Antibody Fv designs against the ribonuclease P protein component

The binder covers a face of the ribonuclease P protein component made of several strands, their connecting loops and parts of the flanking helices. This surface is rich in arginine and lysine, with some acidic and hydrophobic side chains among them. All structures and binding effects described here come from computation, not measurement.

Target sequence: MPAAPRAARACRPDSTVDGARFERRARLVRKAEFQTVFDRAEKSADRYFTVLACSNSLEHARLGLAISKRNAKLAVLRNSIKRIIRESFRHQLATLGGVDFVVMARPGLSGVEHRLLFESLNRHWARLAKRCVRC

Starting Fv: VH: EVQLVESGGGLVQPGGSLRLSCAASGYSLYFQNVHWVRQAPGKGLEWVGMIDPRRGTTRFNPNFKDRFTISADTSKNTAYLQMNSLRAEDTAVYYCATEDWLWPEEIYWGQGTLVTVSS VL: DIQMTQSPSSLSASVGDRVTITCKSSQSIDDSDGFDVNYAWYQQKPGKAPKLLIYWIDILESGVPSRFSGSGSGTDFTLTISSLQPEDFATYYCQQTDDYKMTFGQGTKVEIK

This is the structural model for those sequences.
């Protein structure tokens, strides 16, 4: 039931999530972009995730994923975690502003209820977006 | 091999000053939160404060803020605790501990250095 | 200004006993606005530096025996040793990190009966 409006230059008053608009420009892909975040970032961490955030010069947020084999040995687990992170980010994208995020998974996520992972990520987005408005 | 070594402890008179060193080898303090934690004889662990050498930012237990300062010299891979206006109550083993800023479970402790404040 | 209250302050136990140590924080982990909020348990033997056993409430540090476990939520946290061994006689500390500040409980001394 994807009733999201098409991505456009215009503002969206009721903030529906547009999954089709979570595209290349909302992803961090280059090593230099990750390194900038690692060098300058604010950090928010709990038992599930470490999330780094750094203001960018864009008008929209970007997401990078650093899900190591050390912390999630099985590829199916890493892919599941990545999907949860992307889904959570996509739902918040309209409210995050010009901030680059990098998400790292902590060990021990196998078997954790997905609701807890979403709740954790939502707290991280909110904390870091607020903190980076001042940076 | 990873090592963290405190030094500079010893006997000092009340009102005196002492500087403790926390030297790391085998890893860089640049990406570490460096904590000082003390333990008086027969007592528990008490956090003194910390420095983030990357930013130079410090946090202190309020009981020590006006008498103690924490600094770091990343070119020497060493952090420092400057203690002034020492009192008998400051007699303790002083530990440094380095906590990776990204992975806080990667924490290394020194063996401690004894400070004795006595007339 | 977080305070952590550990219970009991000491206990006597025999090898093979199940031991439970509790820690109560003055601030719920769910209500923290700080960064790097973490709950940990440390073991310390006389003349030695503290040794990390458990971090993030219930994650066992590498090399720590599986008889150690942690649990808790909100303000109440527990360290359990399922079958006490001779090498487990030590003092145990709960520790919370919030906004880079460490707070320790007062310690629980575990002695041989």
């Amino acid at each position: 039931m994807p009733a999201a409006p098409r991505a456009a230059r215009a503002c969206r008053p009721d903030s529906t999530v547009d999954g089709a608009r979570f595209e290349r420009r909302a992803r961090l892909v280059r090593k230099a972009e990750f390194q900038t975040v690692f060098d300058r970032a604010e950090k928010s961490a709990d038992r599930y995730f470490t999330v780094l955030a750094c203001s960018n010069s864009l008008e929209h947020a970007r997401l990078g994923l650093a899900i190591s084999k050390r912390n999630a040995k099985l590829a199916v687990l890493r892919n599941s975690i990545k999907r949860i992170i992307r889904e959570s980010f996509r739902h918040q994208l309209a409210t995050l502003g010009g901030v680059d995020f990098v998400v790292m998974a902590r060990p021990g996520l196998s078997g954790v209820e997905h609701r807890l992972l979403f709740e954790s990520l939502n707290r991280h987005w909110a904390r870091l977006a607020k903190r980076c408005v001042r940076c | 091999e990873v090592q963290l070594v405190e030094s500079g402890g010893g006997l000092v008179q009340p009102g005196g000053s002492l500087r403790l060193s926390c030297a790391a080898s085998g890893y860089s303090l640049y990406f570490q939160n460096v904590h000082w934690v003390r333990q008086a004889p027969g007592k528990g662990l008490e956090w003194v404060g910390m420095i983030d050498p990357r930013r130079g930012t410090t946090r202190f237990n309020p009981n020590f803020k006006d008498r103690f300062t924490i600094s770091a010299d990343t070119s020497k891979n060493t952090a420092y605790l400057q203690m002034n206006s020492l009192r008998a109550e400051d007699t303790a083993v002083y530990y440094c501990a380095t906590e990776d800023w990204l992975w806080p479970e990667e924490i290394y402790w020194g063996q401690g250095t004894l400070v004795t404040v006595s007339s | 200004d977080i305070q952590m209250t550990q219970s009991p302050s000491s206990l006597s136990a025999s090898v093979g006993d199940r031991v439970t140590i509790t820690c109560k924080s003055s601030q719920s982990i769910d209500d923290s606005d700080g960064f790097d909020v973490n709950y940990a348990w440390y073991q310390q033997k006389p003349g030695k530096a503290p040794k990390l056993l458990i971090y993030w409430i219930d994650i066992l540090e590498s090399g720590v025996p599986s008889r150690f476990s942690g649990s808790g939520s909100g303000t109440d946290f527990t360290l359990t040793i399922s079958s006490l061994q001779p090498e487990d006689f030590a003092t145990y500390y709960c520790q919370q990190t919030d906004d880079y500040k460490m707070t320790f409980g007062q310690g629980t001394k575990v002695e041989i009966k």

Numbering is sequential along each chain. Binder residues are marked VH or VL, and unmarked residues belong to the target. The starting design reaches Asp39, Arg40 and Glu42 with CDR-H2, and Lys43, Leu52, Met104 and Arg106 with CDR-H3. VL covers Lys43 to Arg47 and the helix bearing Arg127 and Arg131. This design serves as the current lead at the outset.

Candidate 1. As a result of tyrosine in place of VH Phe31, predicted affinity falls. The phenylalanine, in CDR-H1, has no stable contact with the target, and the mutant cannot be placed reliably. The contacts therefore leave the cost of the added hydroxyl unexplained.

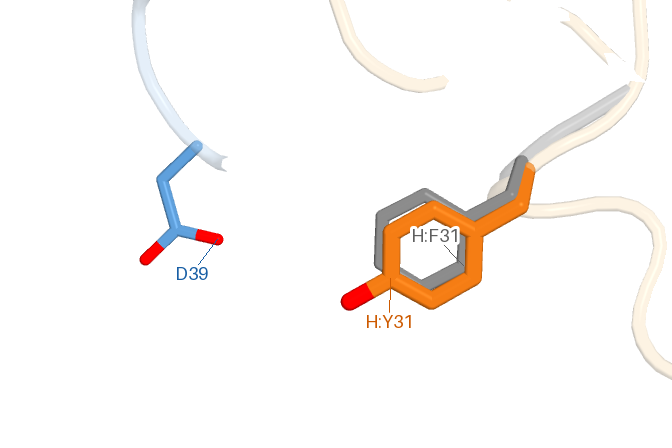
Tyrosine (orange) in place of VH Phe31 (gray) near target Asp39 (blue), with the candidate overlaid on the earlier pose. Throughout, dashed lines are the polar contacts of just the one model drawn; the description keeps to bonds found in a majority of the models.

Candidate 2. With tyrosine in place of VH Arg54 and histidine in place of VL Asp58, predicted affinity is down. In the current lead, VH Arg54 hydrogen-bonds to the Asp39 backbone and VL Asp58, in CDR-L2, forms a salt bridge with Arg47. The candidate's binding geometry is uncertain. Each mutation removes a charge suited to its surroundings, so either could be responsible.

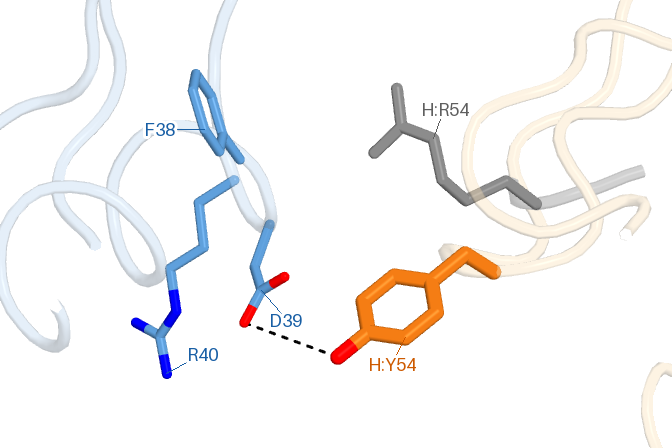
Tyrosine in place of VH Arg54, with target Phe38, Asp39 and Arg40.

Candidate 3. The binder is altered by tyrosine in place of VH Arg54 and asparagine in place of VH Arg55. Its predicted grip is greatly loosened, and no dependable pose emerges. VH Arg55 normally bonds to the Arg40 backbone and pairs with Glu42. Removing both arginines probably deprives CDR-H2 of the reach and positive charge that suit this acidic patch.

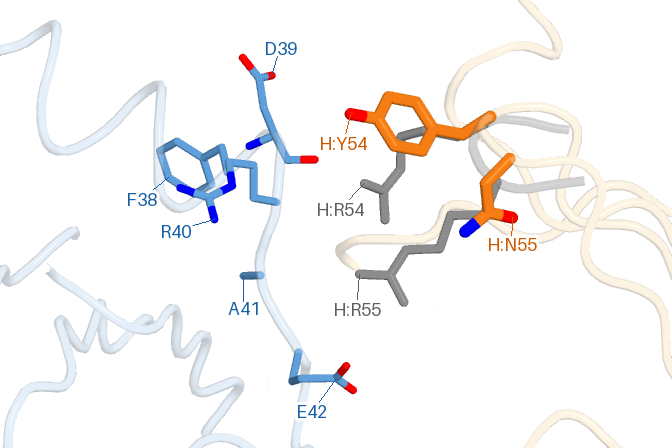
Tyrosine and asparagine in place of VH Arg54 and Arg55, overlaid on the earlier pose beside target Phe38 to Glu42.

Candidate 4. As a result of phenylalanine in place of VH Trp101, computed affinity rises. The smaller ring in CDR-H3 still rests against Lys43 and Leu52, and the backbone hydrogen bond to Lys43 remains. The gains appear elsewhere: VH Tyr30 bonds to Asp39, while VH Arg54 bonds to the Phe38 backbone and lies against Asp39. Less bulk may let the neighbouring loops settle closer. This becomes the current lead.

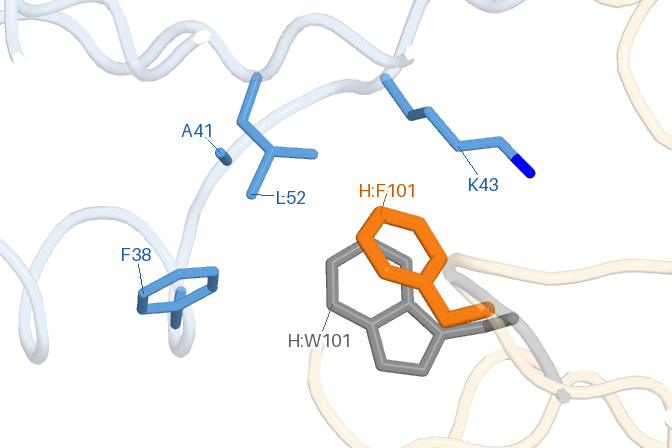
Phenylalanine in place of VH Trp101, with target Phe38, Ala41, Lys43 and Leu52.

Candidate 5. With lysine in place of VH Arg55, isoleucine in place of VL Phe35 and asparagine in place of VL Asp36, predicted affinity is up. The lysine keeps the Arg40 backbone bond and the Glu42 salt bridge. In the current lead's pose, VL Phe35 lies against Arg123, His124 and Arg127, whereas the isoleucine meets Lys43, Ser44 and Arg131. VL Asn36 trades the aspartate's bond to the Ala45 backbone for a hydrogen bond and close contact with Lys43. CDR-L1 appears better seated, though no single mutation can take the credit. All three are carried forward.

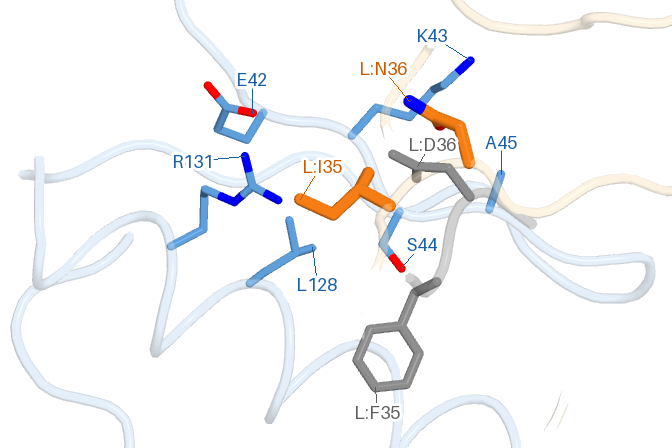
Isoleucine and asparagine in place of VL Phe35 and Asp36, with the old binder overlaid on the new pose near target Glu42 to Ala45, Leu128 and Arg131.

Candidate 6. The binder is altered by serine in place of VH Lys55. Its modelled grip is much weaker, and its placement becomes uncertain. Serine is neutral, so it cannot form the Glu42 salt bridge, and it is probably too short to reach the Arg40 backbone. This single mutation suggests that the position needs a long, positive side chain.

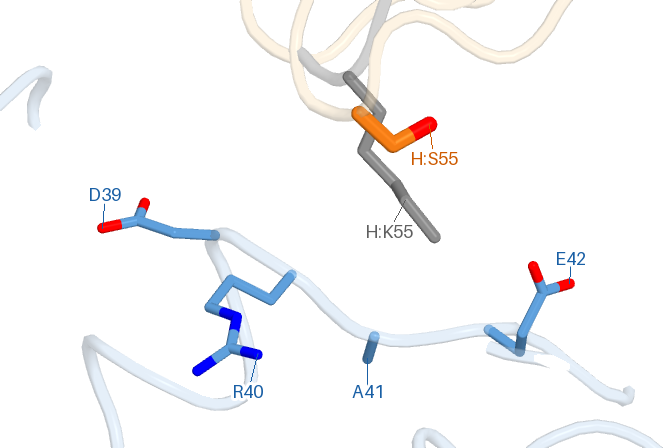
Serine in place of VH Lys55, with target Asp39, Arg40, Ala41 and Glu42.

Candidate 7. As a result of aspartate in place of VH Glu105, predicted affinity drops sharply. The glutamate forms a salt bridge with Arg106, which the aspartate only grazes. VH Leu102 also loses its backbone bond to Thr50. The charge is unchanged, so the missing methylene, and the reach it provides, is the likely cause.

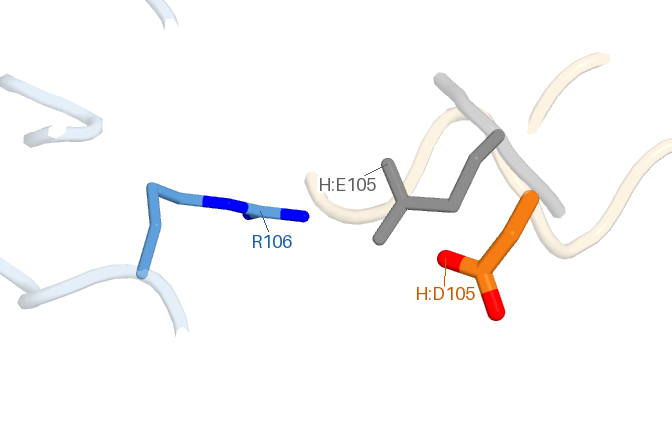
Aspartate in place of VH Glu105, with target Arg106.

Candidate 8. With tyrosine in place of VH Phe31 and lysine in place of VL Asp33, expected affinity is up. VH Phe31 by now rests against Phe38, and the tyrosine adds hydrogen bonds to Gln35 and Asp39. VL Lys33 only brushes Arg127 and Arg131, where the aspartate had no stable contact, and VL Asn36 gains a bond to the Lys43 backbone. The same tyrosine scored poorly in candidate 1, so its value may depend on the intervening mutations, although the lysine's contribution cannot be separated. Both mutations join the current lead.

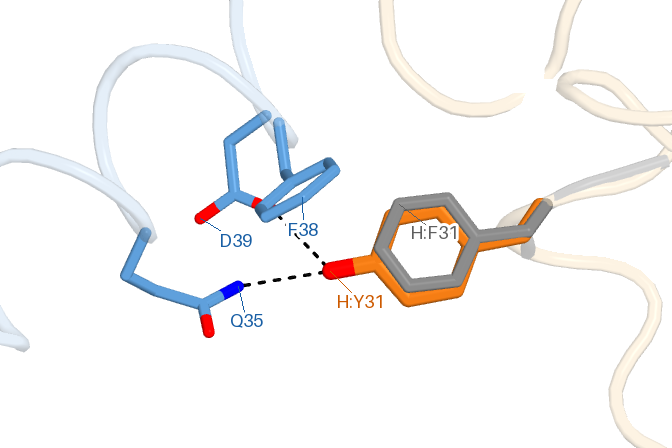
Tyrosine in place of VH Phe31, with target Gln35, Phe38 and Asp39.

Candidate 9. The binder is altered by phenylalanine in place of VH Leu102. Its predicted grip is thereby tightened. The ring keeps the leucine's contacts with Leu52 and Met104 and extends to Phe38, while the backbone bond to Thr50 holds. It seems to fill this hydrophobic patch more completely, and the candidate becomes the current lead.

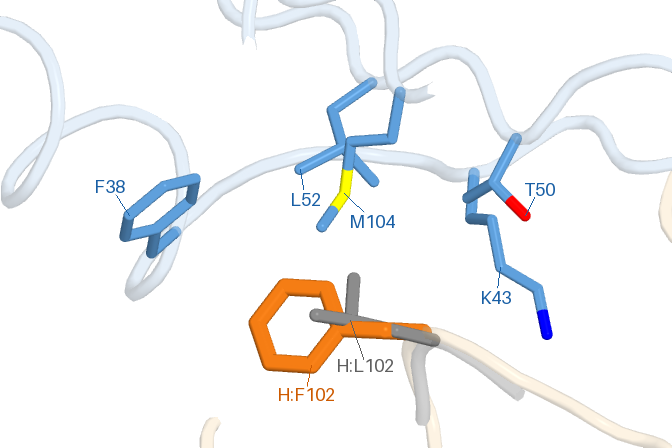
Phenylalanine in place of VH Leu102, with target Phe38, Lys43, Thr50, Leu52 and Met104.

Candidate 10. As a result of leucine in place of each of VH Tyr30, VH Phe101 and VL Asp99, computed affinity falls steeply. VH Leu101 keeps the phenylalanine's contacts, but VH Leu30 gives up the tyrosine's hold on Asp39. VL Leu99, in CDR-L3, lies against Arg127 and Arg131 without the aspartate's salt bridge to Arg131. The bond from VH Arg54 to the Asp39 backbone and some CDR-L1 packing also go. Lost polar pairings are a plausible cause, but the mutations are not tested separately.

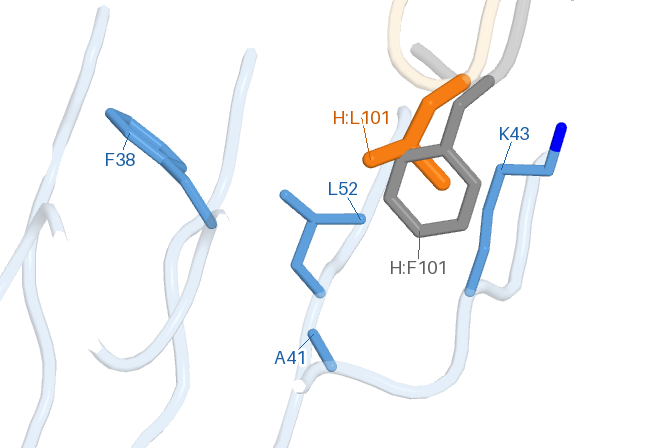
Leucine in place of VH Phe101, with target Phe38, Ala41, Lys43 and Leu52.

Candidate 11. With arginine in place of VH Phe102, predicted affinity is far down. The arginine still meets Phe38 and Met104 but loses Leu52 and the backbone bond to Thr50. VH Trp103 leaves Arg106, and VH Arg54 no longer lies against Asp39. New contacts from VH Lys55 to the Ala41 backbone and from VH Pro104 to Arg106 do not compensate. A charged group probably sits badly on this hydrophobic patch.

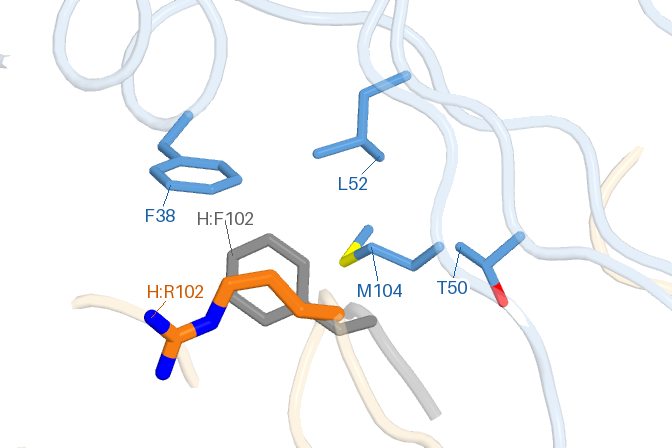
Arginine in place of VH Phe102, with target Phe38, Thr50, Leu52 and Met104.

Candidate 12. The binder is altered by tyrosine in place of VH Asn33. Its modelled grip stays about as it was. The asparagine has no lasting contact, and the tyrosine merely skims Lys43. VL Asn36 trades packing against Lys43 for contacts with Ser44 and Arg127, VL Ile35 leaves Ser44, and VH Arg59 is no longer close to the like-charged Arg131. These shifts may cancel out, and the current lead stands.

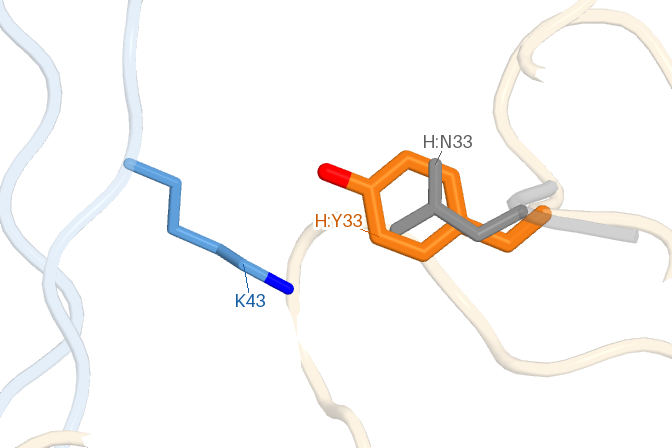
Tyrosine in place of VH Asn33, with target Lys43.

Candidate 13. As a result of glutamate in place of VL Ser32, predicted affinity is essentially neither gained nor lost. The serine's backbone bond to Arg127 disappears, and the glutamate finds no stable partner despite the arginines nearby. VL Ile35 and VL Asn36 lose some packing, perhaps offset as VH Arg59 parts from Arg131. The mutation is not kept.

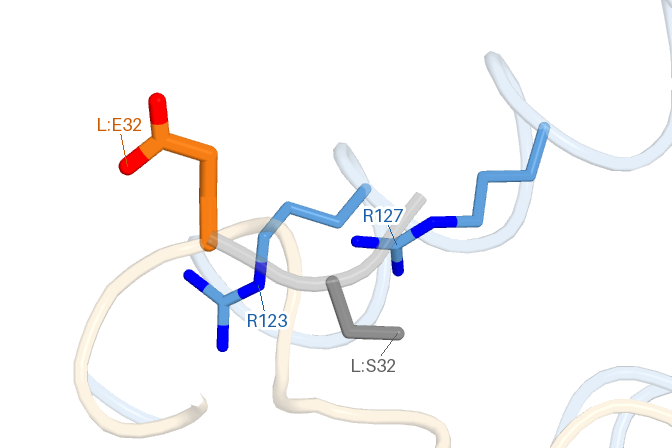
Glutamate in place of VL Ser32, with the old binder overlaid on the new pose near target Arg123 and Arg127.

Candidate 14. With glutamate in place of VL Asp98 and asparagine in place of VL Tyr100, expected affinity is about flat. Neither acid engages the target, and the asparagine loses only the tyrosine's glancing contact with Glu42 and Lys43. These CDR-L3 positions appear peripheral, and the current lead is unchanged.

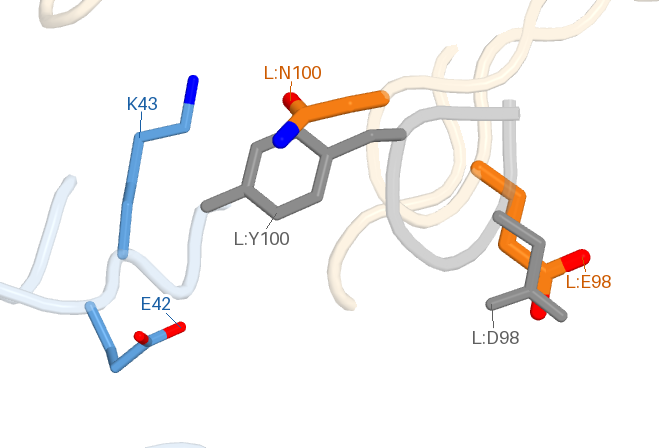
Asparagine in place of VL Tyr100 and glutamate in place of VL Asp98, with target Glu42 and Lys43.

Candidate 15. The binder is altered by leucine in place of both VH Phe101 and VH Phe102, and alanine in place of VL Gly34. Its predicted grip is greatly loosened. VH Leu101 keeps Lys43 but loses Leu52, VH Leu102 falls short of Phe38, and VH Arg54 loses its bond to the Phe38 backbone. VL Ala34 retains the glycine's backbone bond to Arg127. Thinner hydrophobic coverage is the likeliest explanation, consistent with candidate 9, though the alanine cannot be excluded.

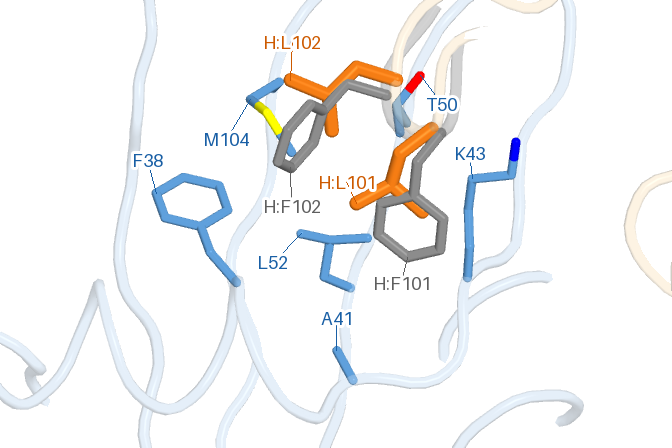
Leucines in place of VH Phe101 and Phe102, with target Phe38, Ala41, Lys43, Thr50, Leu52 and Met104.

Candidate 9 is the best design overall, with a confidently modelled interface and predicted binding far better than at the start. It carries VH Tyr31, Lys55, Phe101 and Phe102, and VL Lys33, Ile35 and Asn36.

Final Fv: VH: EVQLVESGGGLVQPGGSLRLSCAASGYSLYYQNVHWVRQAPGKGLEWVGMIDPRKGTTRFNPNFKDRFTISADTSKNTAYLQMNSLRAEDTAVYYCATEDFFWPEEIYWGQGTLVTVSS VL: DIQMTQSPSSLSASVGDRVTITCKSSQSIDDSKGINVNYAWYQQKPGKAPKLLIYWIDILESGVPSRFSGSGSGTDFTLTISSLQPEDFATYYCQQTDDYKMTFGQGTKVEIK

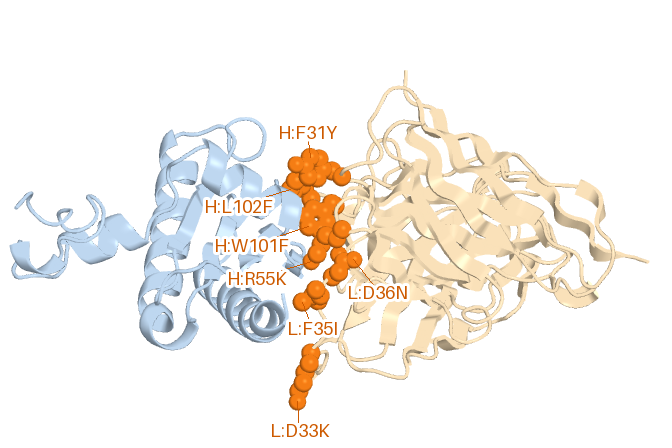
The final complex, with the target in pale blue, the binder in pale orange and side chains that differ from the start as orange spheres.

The predictions favor a binder that covers Phe38, Leu52 and Met104 with aromatic rings. Phenylalanine does better than tryptophan at VH 101, and better than leucine or arginine at VH 102. Beside this core, they favor tyrosines at VH 30 and 31 for Asp39 and Gln35, with the latter helping only as part of the later design. They also favor arginine at VH 54 and lysine or arginine at VH 55 for the Phe38 to Glu42 stretch.

The target's arginines are met by acids: VH Glu105 at Arg106, VL Asp58 at Arg47 and VL Asp99 at Arg131, although only the first is tested alone. VL Ile35 and Asn36 together suit the surface around Lys43 and Ser44. The mutations tried at VH 33 and VL 32, 98 and 100 make little difference. The predictions argue against shortening VH 105, putting a short neutral residue at VH 55, placing a positive charge at VH 102, or assuming that any added acid will help on this basic surface.